# Designing an antibody against an ArnR1-like domain

The target is an ArnR1-like winged helix-turn-helix domain-containing protein from Candidatus Marsarchaeota group 2, possibly just one domain of it. The site is largely helical and mixes charged, polar and hydrophobic side chains.

Target: MSVKKKRTKLDLYATILEVVRRFDGGARVTKISYGVGMPVDRLRVFLKELEQFGFLVRTTGESRETLYRVTSRGQRYLKTYWQLVGLLEPIDIHD

Starting antibody Fv: VH: QVQLVQSGGGLVQPGGSLRVSCAASGFTFTDYYMDWVRQAPGKGFEWVGRSKNKADNYTTEYAASVRGRFTISRHTSEDLLYLELNTVKTEDTAVYFCARDPEGVDDASDYWGGLDIWGQGTMVTVSS VL: DIQMTQSPSSVSASVGDRVIITCRASQGVHYFLAWYQQKPGRAPRLLIYDATRLESGVPSRFSGRGSGTEFTLTINSLQPEDFATYYCQQNLNLPYTFGGGTKVEIK

Backbone model:
Amino acid sequence: MSVKKKRTKLDLYATILEVVRRFDGGARVTKISYGVGMPVDRLRVFLKELEQFGFLVRTTGESRETLYRVTSRGQRYLKTYWQLVGLLEPIDIHD
Amino acid sequence: QVQLVQSGGGLVQPGGSLRVSCAASGFTFTDYYMDWVRQAPGKGFEWVGRSKNKADNYTTEYAASVRGRFTISRHTSEDLLYLELNTVKTEDTAVYFCARDPEGVDDASDYWGGLDIWGQGTMVTVSS
Amino acid sequence: DIQMTQSPSSVSASVGDRVIITCRASQGVHYFLAWYQQKPGRAPRLLIYDATRLESGVPSRFSGRGSGTEFTLTINSLQPEDFATYYCQQNLNLPYTFGGGTKVEIK
């Protein structure tokens, strides 16, 4: 029987950035938690790391709520991530 | 008001050269990547290359089919994009389009995607 | 290079019909896919980006679905102005590549 596939931290970063990216104007932490499937307390650790890399920034919404937005650098991470995933896929060496 | 207006083109013999120009207006030209895409008569599209934006030092990238023969450049103070076609071949016959590419824009929306503004196209015919 | 294959190559349909156009990538492009509409003698118009997101000003009868290698463009209720050729494009890896096009003809 195959074991449950582990996510790398790089995979988690990509997942978090993709969830945030889907919210125009920014995402609240509870919406990110729901979209990622991760409790808020654990999620906050990764959000801080992503801010430190410059992939996320925080802004203040119109109701003074904290919103997370993906930066240009974060979007470059996502594109690079999926380019890397593509290189890791098996190739057909038939012929 | 956002638009790309092309000029240049025409008939050129194999081995010859010509330049196609693309004038941008209504947006901050230096913030965007700018792409060239061509369409041979009755055919689909082929990406030719692009010029990156100011943040990426306007570096250029080319399709293998044109690398070494075509040159993409900008006149940034005049909001002009150029495609120089050198050592042309009959297979270079196409309508050439310039297009705005939002990839790399720092203050863009949360979504990069697609070539959102296109010039009207410029016909280049390579014939002996 | 990532090869993009569209089907059908053409379709003939009546006003009000639902039209579905398929695009397949030779390797995964995730959601880095756009759809364009081109009318004869004109430049293409971006319809869909990021596989599913509607470009501003595009009628809601257009929708995109898919991820990875298989994508569809749907026109839910075909209108006379939708007579055109439709192209998909991947924008994950350079060179960006286009599908061969699907010509939609109005009966």
């Amino acid at each position: 029987m195959s074991v449950k596939k582990k996510r790398t931290k790089l995979d988690l970063y990509a997942t978090i950035l993709e969830v945030v990216r889907r919210f125009d104007g920014g995402a609240r932490v509870t919406k990110i938690s729901y979209g990622v499937g991760m409790p808020v307390d654990r999620l906050r650790v990764f959000l801080k790391e992503l801010e430190q890399f410059g992939f996320l920034v925080r802004t203040t919404g119109e109701s003074r709520e904290t919103l997370y937005r993906v930066t240009s650098r974060g979007q470059r991470y996502l594109k690079t991530y999926w380019q890397l995933v593509g290189l890791l896929e098996p190739i057909d060496i038939h012929d | 008001q956002v638009q790309l207006v092309q000029s240049g083109g025409g008939l050129v013999q194999p081995g010859g050269s010509l330049r196609v120009s693309c004038a941008a207006s209504g947006f901050t030209f230096t913030d965007y990547y700018m792409d060239w895409v061509r369409q041979a008569p009755g055919k689909g599209f082929e990406w030719v290359g692009r010029s990156k934006n100011k943040a990426d030092n306007y570096t250029t990238e080319y399709a293998a089919s044109v690398r070494g023969r075509f040159t993409i450049s900008r006149h940034t103070s005049e909001d002009l994009l150029y495609l120089e076609l050198n050592t042309v071949k009959t297979e270079d016959t196409a309508v050439y389009f310039c297009a705005r590419d939002p990839e790399g824009v720092d203050d863009a929306s949360d979504y990069w995607g697609g070539l959102d503004i296109w010039g009207q196209g410029t016909m280049v015919t390579v014939s002996s | 290079d990532i090869q993009m294959t569209q089907s059908p190559s053409s379709v003939s349909a009546s006003v009000g019909d639902r039209v579905i156009i398929t695009c397949r990538a030779s390797q995964g492009v995730h959601y880095f896919l756009a759809w364009y509409q081109q009318k004869p003698g004109r430049a293409p118009r971006l319809l869909i980006y990021d596989a599913t997101r509607l470009e501003s000003g595009v009628p809601s009868r257009f929708s995109g679905r898919g991820s990875g290698t298989e994508f569809t463009l749907t026109i839910n209720s075909l209108q006379p102005e939708d007579f055109a050729t439709y192209y998909c494009q991947q924008n994950l890896n350079l060179p960006y590549t286009f599908g061969g096009g699907t010509k939609v003809e109005i009966k």

All structures and binding effects here are computed, not measured. Antibody residues carry VH or VL and are numbered sequentially along each chain; unlabelled residues belong to the target. Each variant is built on, and compared with, the working design, meaning the best so far.

## 1. CDR-H2, CDR-L1 and CDR-L3

VH Asp56 forms a salt bridge with Arg76, VL His30 hydrogen-bonds to Glu18 and Trp82, and VL Leu92 rests against Trp82 and Gln83. What is the predicted effect on binding of combining VH p.Asp56Glu, VL p.His30Leu and VL p.Leu92Ile?

Result: Negative; the starting design stays. VH Glu56 only grazes Arg76, VL Leu30 touches Trp82 without either hydrogen bond, and VL Ile92 packs less against Gln83. The lost polar contacts may be responsible.

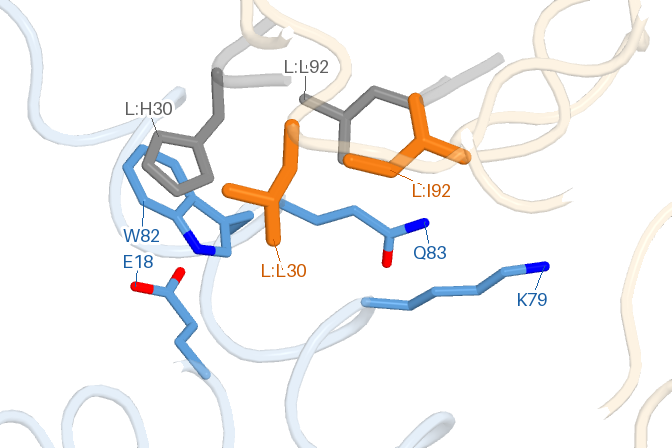
VL p.Leu92Ile and p.His30Leu near Glu18, Lys79, Trp82 and Gln83, with old side chains gray, new ones orange and target residues blue. Dashes in these pictures mark polar contacts in a single prediction; the description keeps to bonds found in a majority of the models.

## 2. CDR-H3

VH Gly104 brushes Ser72 and Arg76, while VH Tyr111 lies against Arg21 and Arg22, hydrogen-bonding to the latter's backbone. Should VH p.Gly104Phe with VH p.Tyr111Ser strengthen or weaken the complex?

Result: Strengthen it, by prediction; both are carried forward. VH Phe104 covers Gln75 and Arg76, VH Ser111 makes no lasting contact, and VH Trp112 reaches Val70. Added packing could explain the gain, but neither substitution is isolated.

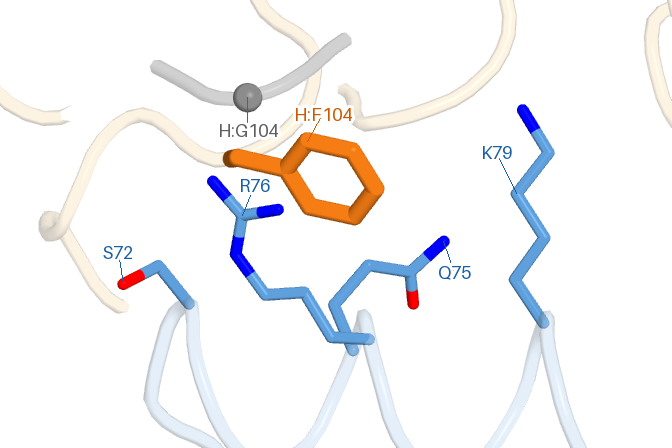
VH p.Gly104Phe with Ser72, Gln75, Arg76 and Lys79.

## 3. CDR-H3

VH Asp106 sits against Ser72 and hydrogen-bonds to its backbone. Might VH p.Asp106Gln be expected to bind more poorly?

Result: No; binding should be similar, and the working design stays. The glutamine hardly reaches Ser72, but VH Phe104 gains a backbone hydrogen bond there, perhaps compensating.

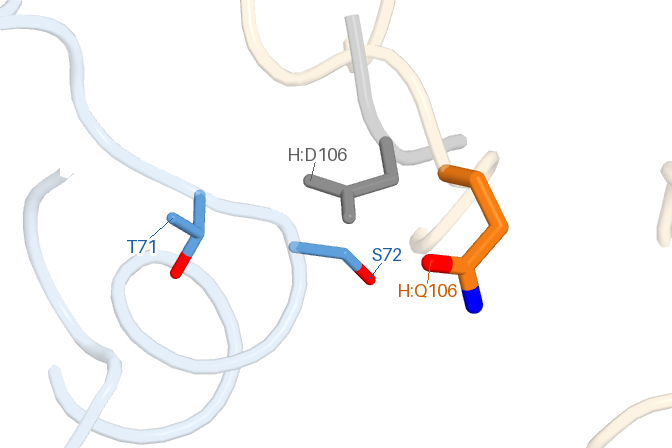
VH p.Asp106Gln beside Thr71 and Ser72.

## 4. CDR-H3

VH Phe104 covers Gln75 and Arg76, and VH Ala108 skims Arg69 and Val70. How do VH p.Phe104Gly and VH p.Ala108Pro together affect predicted binding?

Result: Neutrally; neither is kept. The ring's packing disappears, while VH Pro108 meets Arg69. Either proline offsets the loss, or the phenylalanine matters less than its contacts suggest.

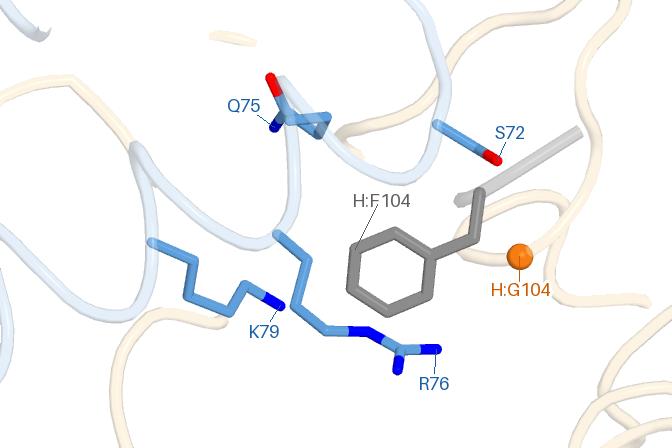
VH p.Phe104Gly with Ser72, Gln75, Arg76 and Lys79.

## 5. CDR-H3 and CDR-L3

VH Trp112 touches Arg21, Val70, Thr71, Ser72 and Gln75; VH Phe104 covers Gln75 and Arg76; VL Leu92 meets Trp82 and Gln83. Do VH p.Phe104Asp, VH p.Trp112Glu and VL p.Leu92Asp strengthen or weaken the modelled complex?

Result: They weaken it greatly and are dropped. The antibody cannot be placed reliably, so new contacts are unknown. Carboxylates, which are costly to bury, probably make poor replacements for these hydrophobic side chains.

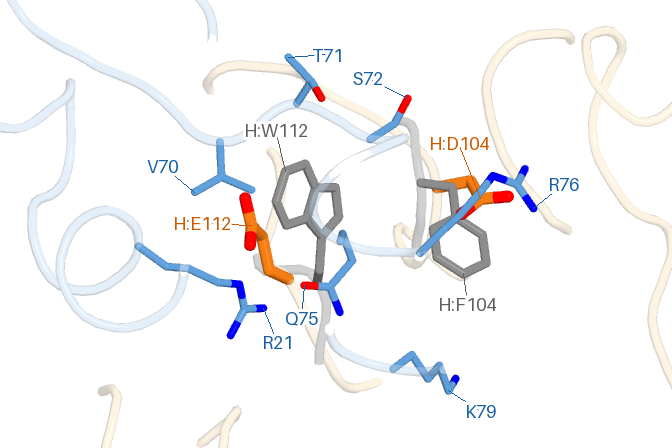
VH p.Trp112Glu and p.Phe104Asp, overlaid on the earlier pose, with Arg21, Val70, Gln75 and Arg76.

## 6. CDR-L2

VL Asp50 forms a salt bridge with Arg21. Is poorer binding expected from VL p.Asp50Glu?

Result: No; predicted binding is similar, and aspartate stays. The longer glutamate keeps the bridge, suggesting that either acid suits Arg21, although VL His30 loses its hydrogen bonds.

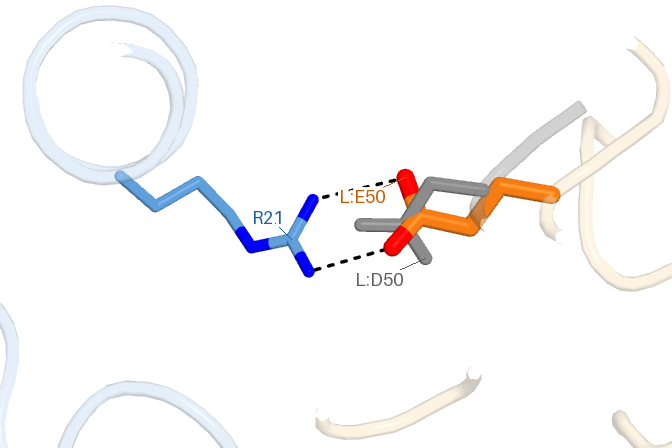
VL p.Asp50Glu beside Arg21.

## 7. CDR-H3 and CDR-L1

VH Asp106 hydrogen-bonds to Ser72's backbone, and VL Phe32 lies against Lys79 and Trp82. What is the predicted effect of VH p.Asp106Leu with VL p.Phe32Asp?

Result: Strongly negative; both are discarded. VH Leu106 meets Thr71 and VL Asp32 pairs with Lys79, but the antibody shifts and VH Trp112 leaves Val70 and Gln75. A new salt bridge may not repay lost aromatic packing, though leucine could also contribute.

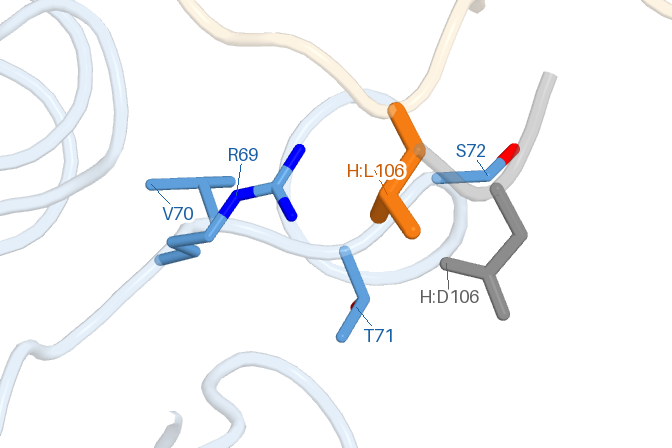
VH p.Asp106Leu with Arg69, Val70, Thr71 and Ser72.

## 8. CDR-H2

VH Asp56 pairs with Arg76. Does VH p.Asp56Glu alone strengthen or weaken the modelled complex?

Result: It does neither, so aspartate remains. The salt bridge survives, hinting that variant 1 suffered from its VL substitutions or from the combination.

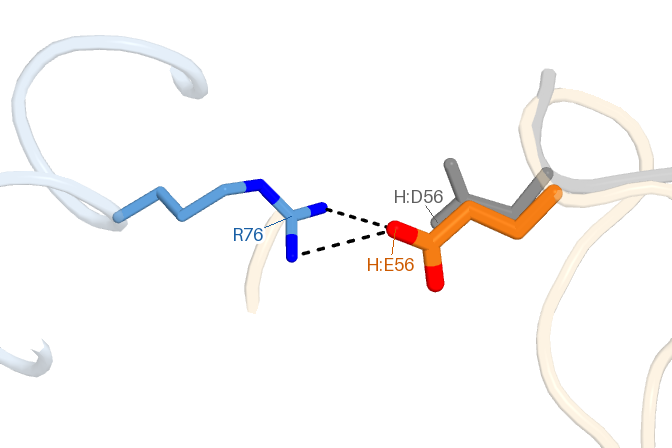
VH p.Asp56Glu beside Arg76.

## 9. CDR-H3, CDR-L1 and CDR-L2

VH Trp112 spans Arg21, Val70 and Gln75, VL Phe32 meets Lys79 and Trp82, and VL Arg53 now forms a salt bridge with Asp24. Might VH p.Trp112Tyr, VL p.Phe32His and VL p.Arg53Leu together bind more poorly?

Result: Yes, far poorer binding is expected; none is kept. VH Tyr112 and VL Leu53 lose stable contact, and VL His32 only brushes its partners. Smaller rings and the missing charge are all plausible causes.

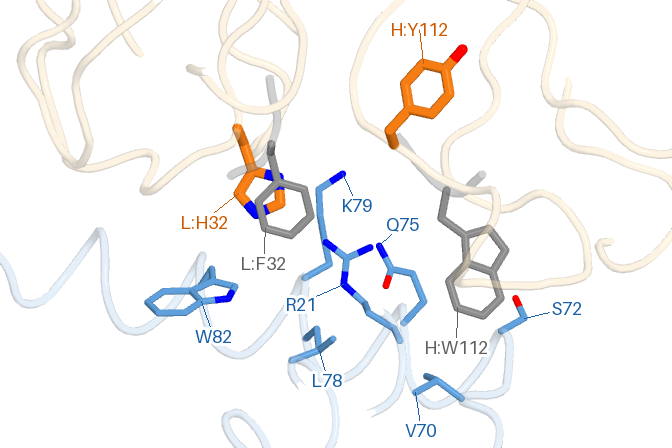
VH p.Trp112Tyr and VL p.Phe32His with Arg21, Val70, Gln75, Lys79 and Trp82.

## 10. CDR-H3 and CDR-L2

VH Phe104 covers Gln75 and Arg76, and VL Arg53 pairs with Asp24. What do VH p.Phe104Ile and VL p.Arg53His do to predicted binding?

Result: The effect is strongly negative; the working design stands. VH Ile104 retains only Arg76, and VL His53 disengages. Since variant 4 tolerates losing the ring, suspicion falls on the arginine's removal, although branched isoleucine may also fit poorly.

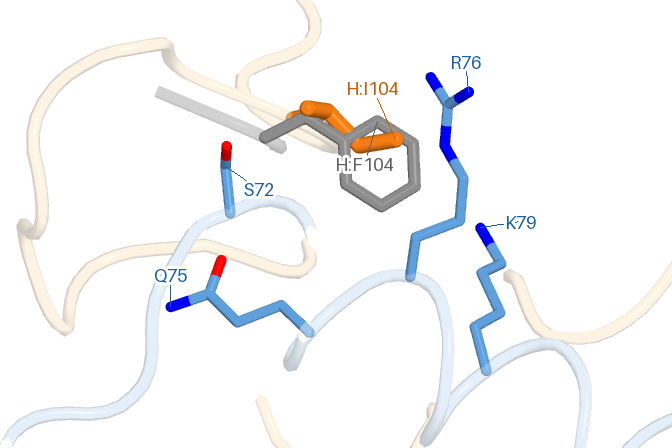
VH p.Phe104Ile with Ser72, Gln75, Arg76 and Lys79.

## 11. CDR-L3

VL Tyr96 hydrogen-bonds to Lys79. Should VL p.Tyr96Gly strengthen or weaken the complex?

Result: Neither, by prediction; tyrosine stays. The bond disappears while small contacts form elsewhere. It may be dispensable because Lys79 has other partners, including VH Glu103.

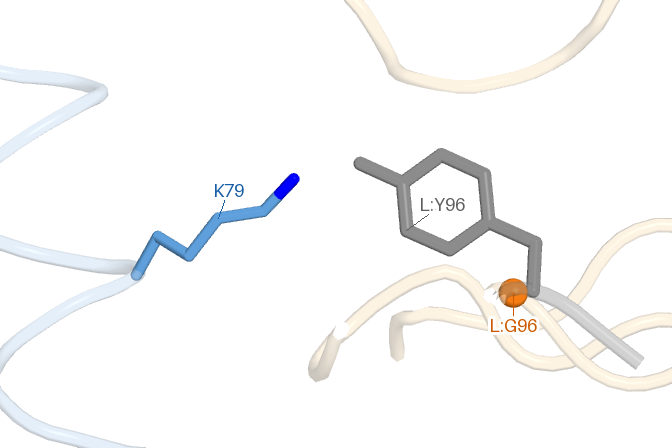
VL p.Tyr96Gly beside Lys79.

## 12. CDR-H2, CDR-H3 and CDR-L3

VH Asp56 and VH Phe104 both engage Arg76, while VL Leu92 meets Trp82 and Gln83. Would VH p.Asp56Tyr, VH p.Phe104Trp and VL p.Leu92Asp be expected to bind more poorly?

Result: Yes, much more poorly in the prediction; all are dropped. No dependable binding arrangement emerges. VL Asp92 recurs from variant 5, so charge beside Trp82 is suspect, as are the lost salt bridge and bulkier ring.

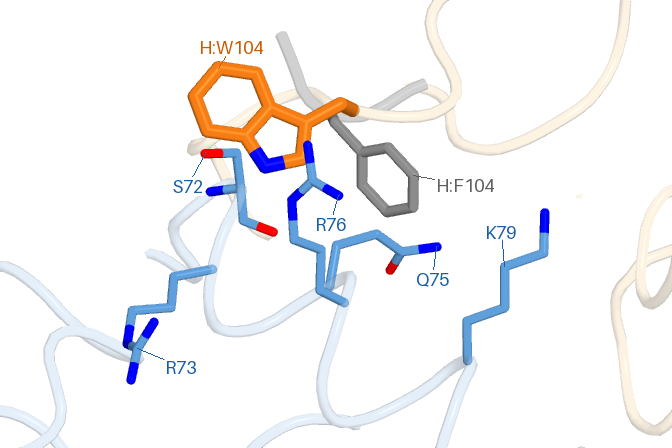
VH p.Phe104Trp, overlaid on the earlier pose, with Ser72, Arg73, Gln75, Arg76 and Lys79.

## 13. CDR-L1

VL Tyr31 leans on Glu18 and hydrogen-bonds to it. What is the predicted effect of VL p.Tyr31Thr?

Result: Positive; it joins the working design. VL Thr31 hydrogen-bonds to Arg21 instead. VH Phe104 gains Lys79 packing and a backbone hydrogen bond with Gln75, and VH Trp112 reaches Leu78. The smaller side chain may let CDR-H3 settle closer.

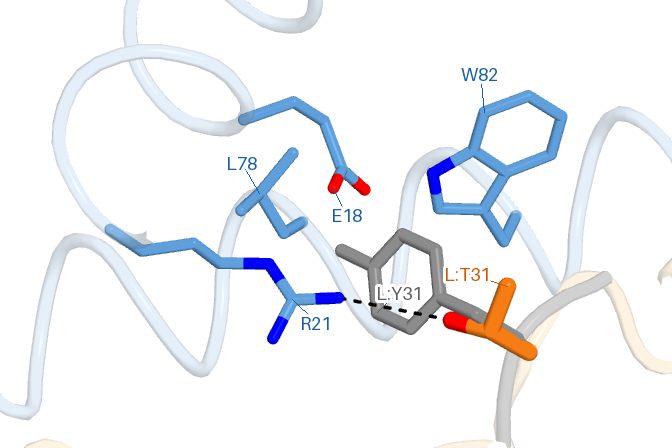
VL p.Tyr31Thr with Glu18, Arg21, Leu78 and Trp82.

## 14. CDR-H3, CDR-L2 and CDR-L3

VH Phe104 covers Gln75, Arg76 and Lys79; VL Arg53 now hydrogen-bonds to Arg21's backbone despite their like charges; VL Asn91 makes a backbone hydrogen bond with Lys79. Do VH p.Phe104Tyr, VL p.Arg53Phe and VL p.Asn91Asp strengthen or weaken the modelled complex?

Result: They weaken it greatly and are discarded. VL Asp91 keeps its bond, but VH Tyr104 loses Lys79, VL Phe53 meets Arg22 instead, and VL Thr31 releases Arg21. Losing hydrogen bonds to Arg21 may outweigh relieving the repulsion.

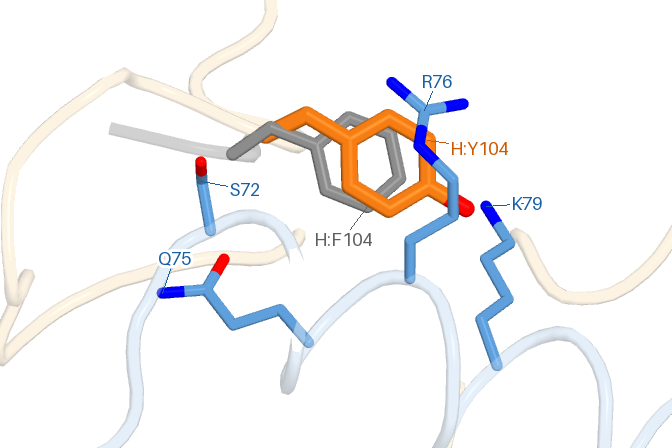
VH p.Phe104Tyr with Ser72, Gln75, Arg76 and Lys79.

## 15. CDR-H3, CDR-L1 and CDR-L2

VH Phe104 lies beside Arg76 and Lys79, VL His30 hydrogen-bonds to Glu18 and Trp82, and VL Arg53 engages Arg21's backbone. Might VH p.Phe104Lys, VL p.His30Tyr and VL p.Arg53Tyr together bind more poorly?

Result: Yes, far poorer binding is expected; none is kept. The antibody's placement becomes uncertain. Lysine could be repelled by its positive neighbours, and the tyrosines may not reproduce the original hydrogen bonds.

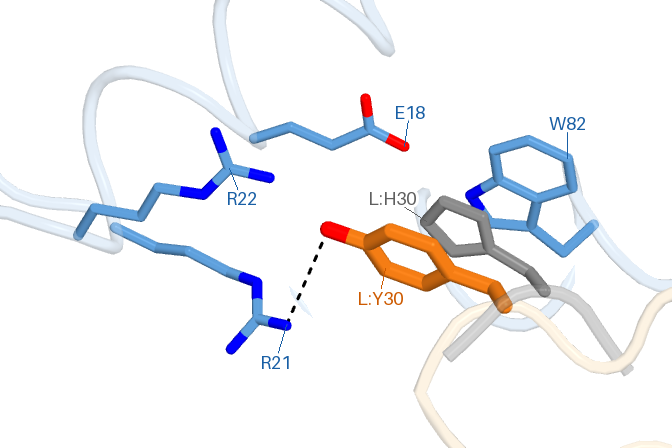
VL p.His30Tyr with Glu18, Arg21, Arg22 and Trp82.

## 16. CDR-H1, CDR-H3 and CDR-L3

VH Tyr33 grazes Arg76, VH Asp106 hydrogen-bonds to Ser72, and VL Leu94 has no consistent partner. What is the predicted effect of VH p.Tyr33Asn, VH p.Asp106Gln and VL p.Leu94Ile?

Result: Positive; all are carried forward. None of the new residues holds a lasting target contact, so contacts do not explain the gain. VH p.Asp106Gln alone is neutral in variant 3, on an earlier background.

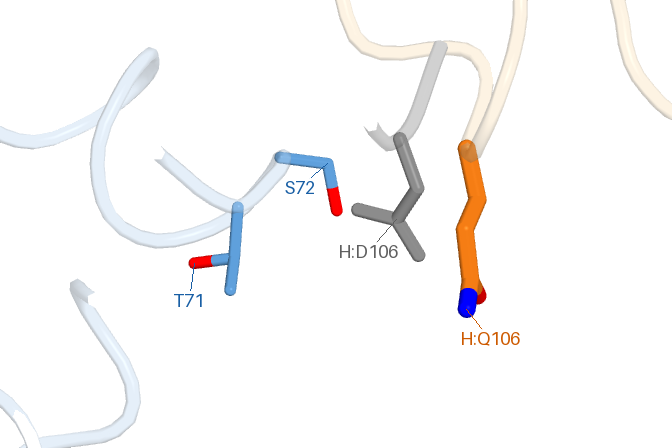
VH p.Asp106Gln beside Thr71 and Ser72.

## 17. CDR-H3 and CDR-L1

Neither VH Asp107 nor VL Val29 consistently touches the target. Do VH p.Asp107Thr and VL p.Val29Ile strengthen or weaken the modelled complex?

Result: They do neither and are not kept. Both positions remain out of contact, which probably explains the tolerance.

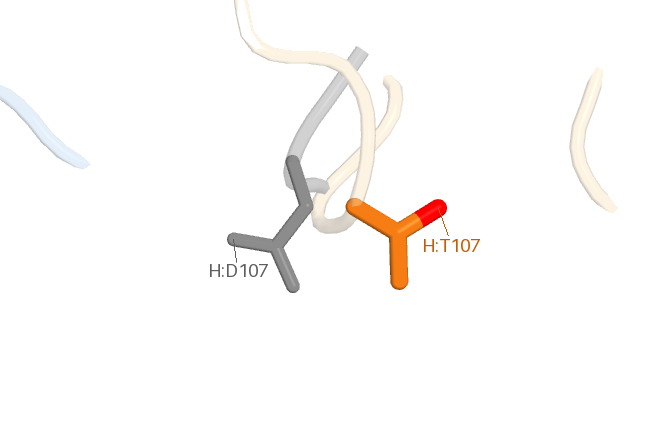
VH p.Asp107Thr, with no target residue near enough to draw.

## What the target wants

Variant 16 is the overall best, with a confidently modelled interface and far better predicted binding than the start. It carries VH p.Tyr33Asn, p.Gly104Phe, p.Asp106Gln and p.Tyr111Ser, plus VL p.Tyr31Thr and p.Leu94Ile.

Final design: VH: QVQLVQSGGGLVQPGGSLRVSCAASGFTFTDYNMDWVRQAPGKGFEWVGRSKNKADNYTTEYAASVRGRFTISRHTSEDLLYLELNTVKTEDTAVYFCARDPEFVQDASDSWGGLDIWGQGTMVTVSS VL: DIQMTQSPSSVSASVGDRVIITCRASQGVHTFLAWYQQKPGRAPRLLIYDATRLESGVPSRFSGRGSGTEFTLTINSLQPEDFATYYCQQNLNIPYTFGGGTKVEIK

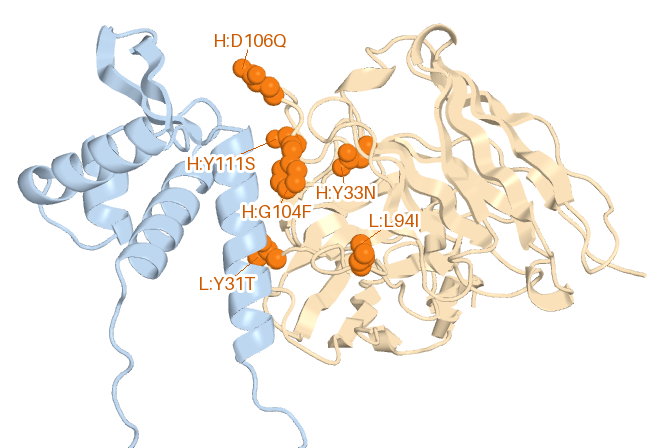
The final complex, with target pale blue, antibody pale orange and side chains differing from the start as orange spheres.

The predictions favor a hydrophobic centre: VH Trp112 against Arg21, Val70, Gln75 and Leu78, with VL Phe32 and VL Leu92 against Trp82. VH Phe104 covers Gln75, Arg76 and Lys79, though glycine serves alongside VH Pro108.

Around this centre they favor acids at VH 56, VH 103 and VL 50, facing Arg76, Lys79 and Arg21 respectively. Hydrogen bonds come from VL His30 to Glu18 and Trp82, VH Ser111 to Gln75, and VL Thr31 and VL Arg53 to Arg21. Threonine in place of tyrosine at VL 31 is the only gain traced to a single substitution.

The predictions argue against charging the hydrophobic positions, shrinking VH Trp112 or VL Phe32, and replacing VL His30 or VL Arg53, although each warning rests on combined substitutions.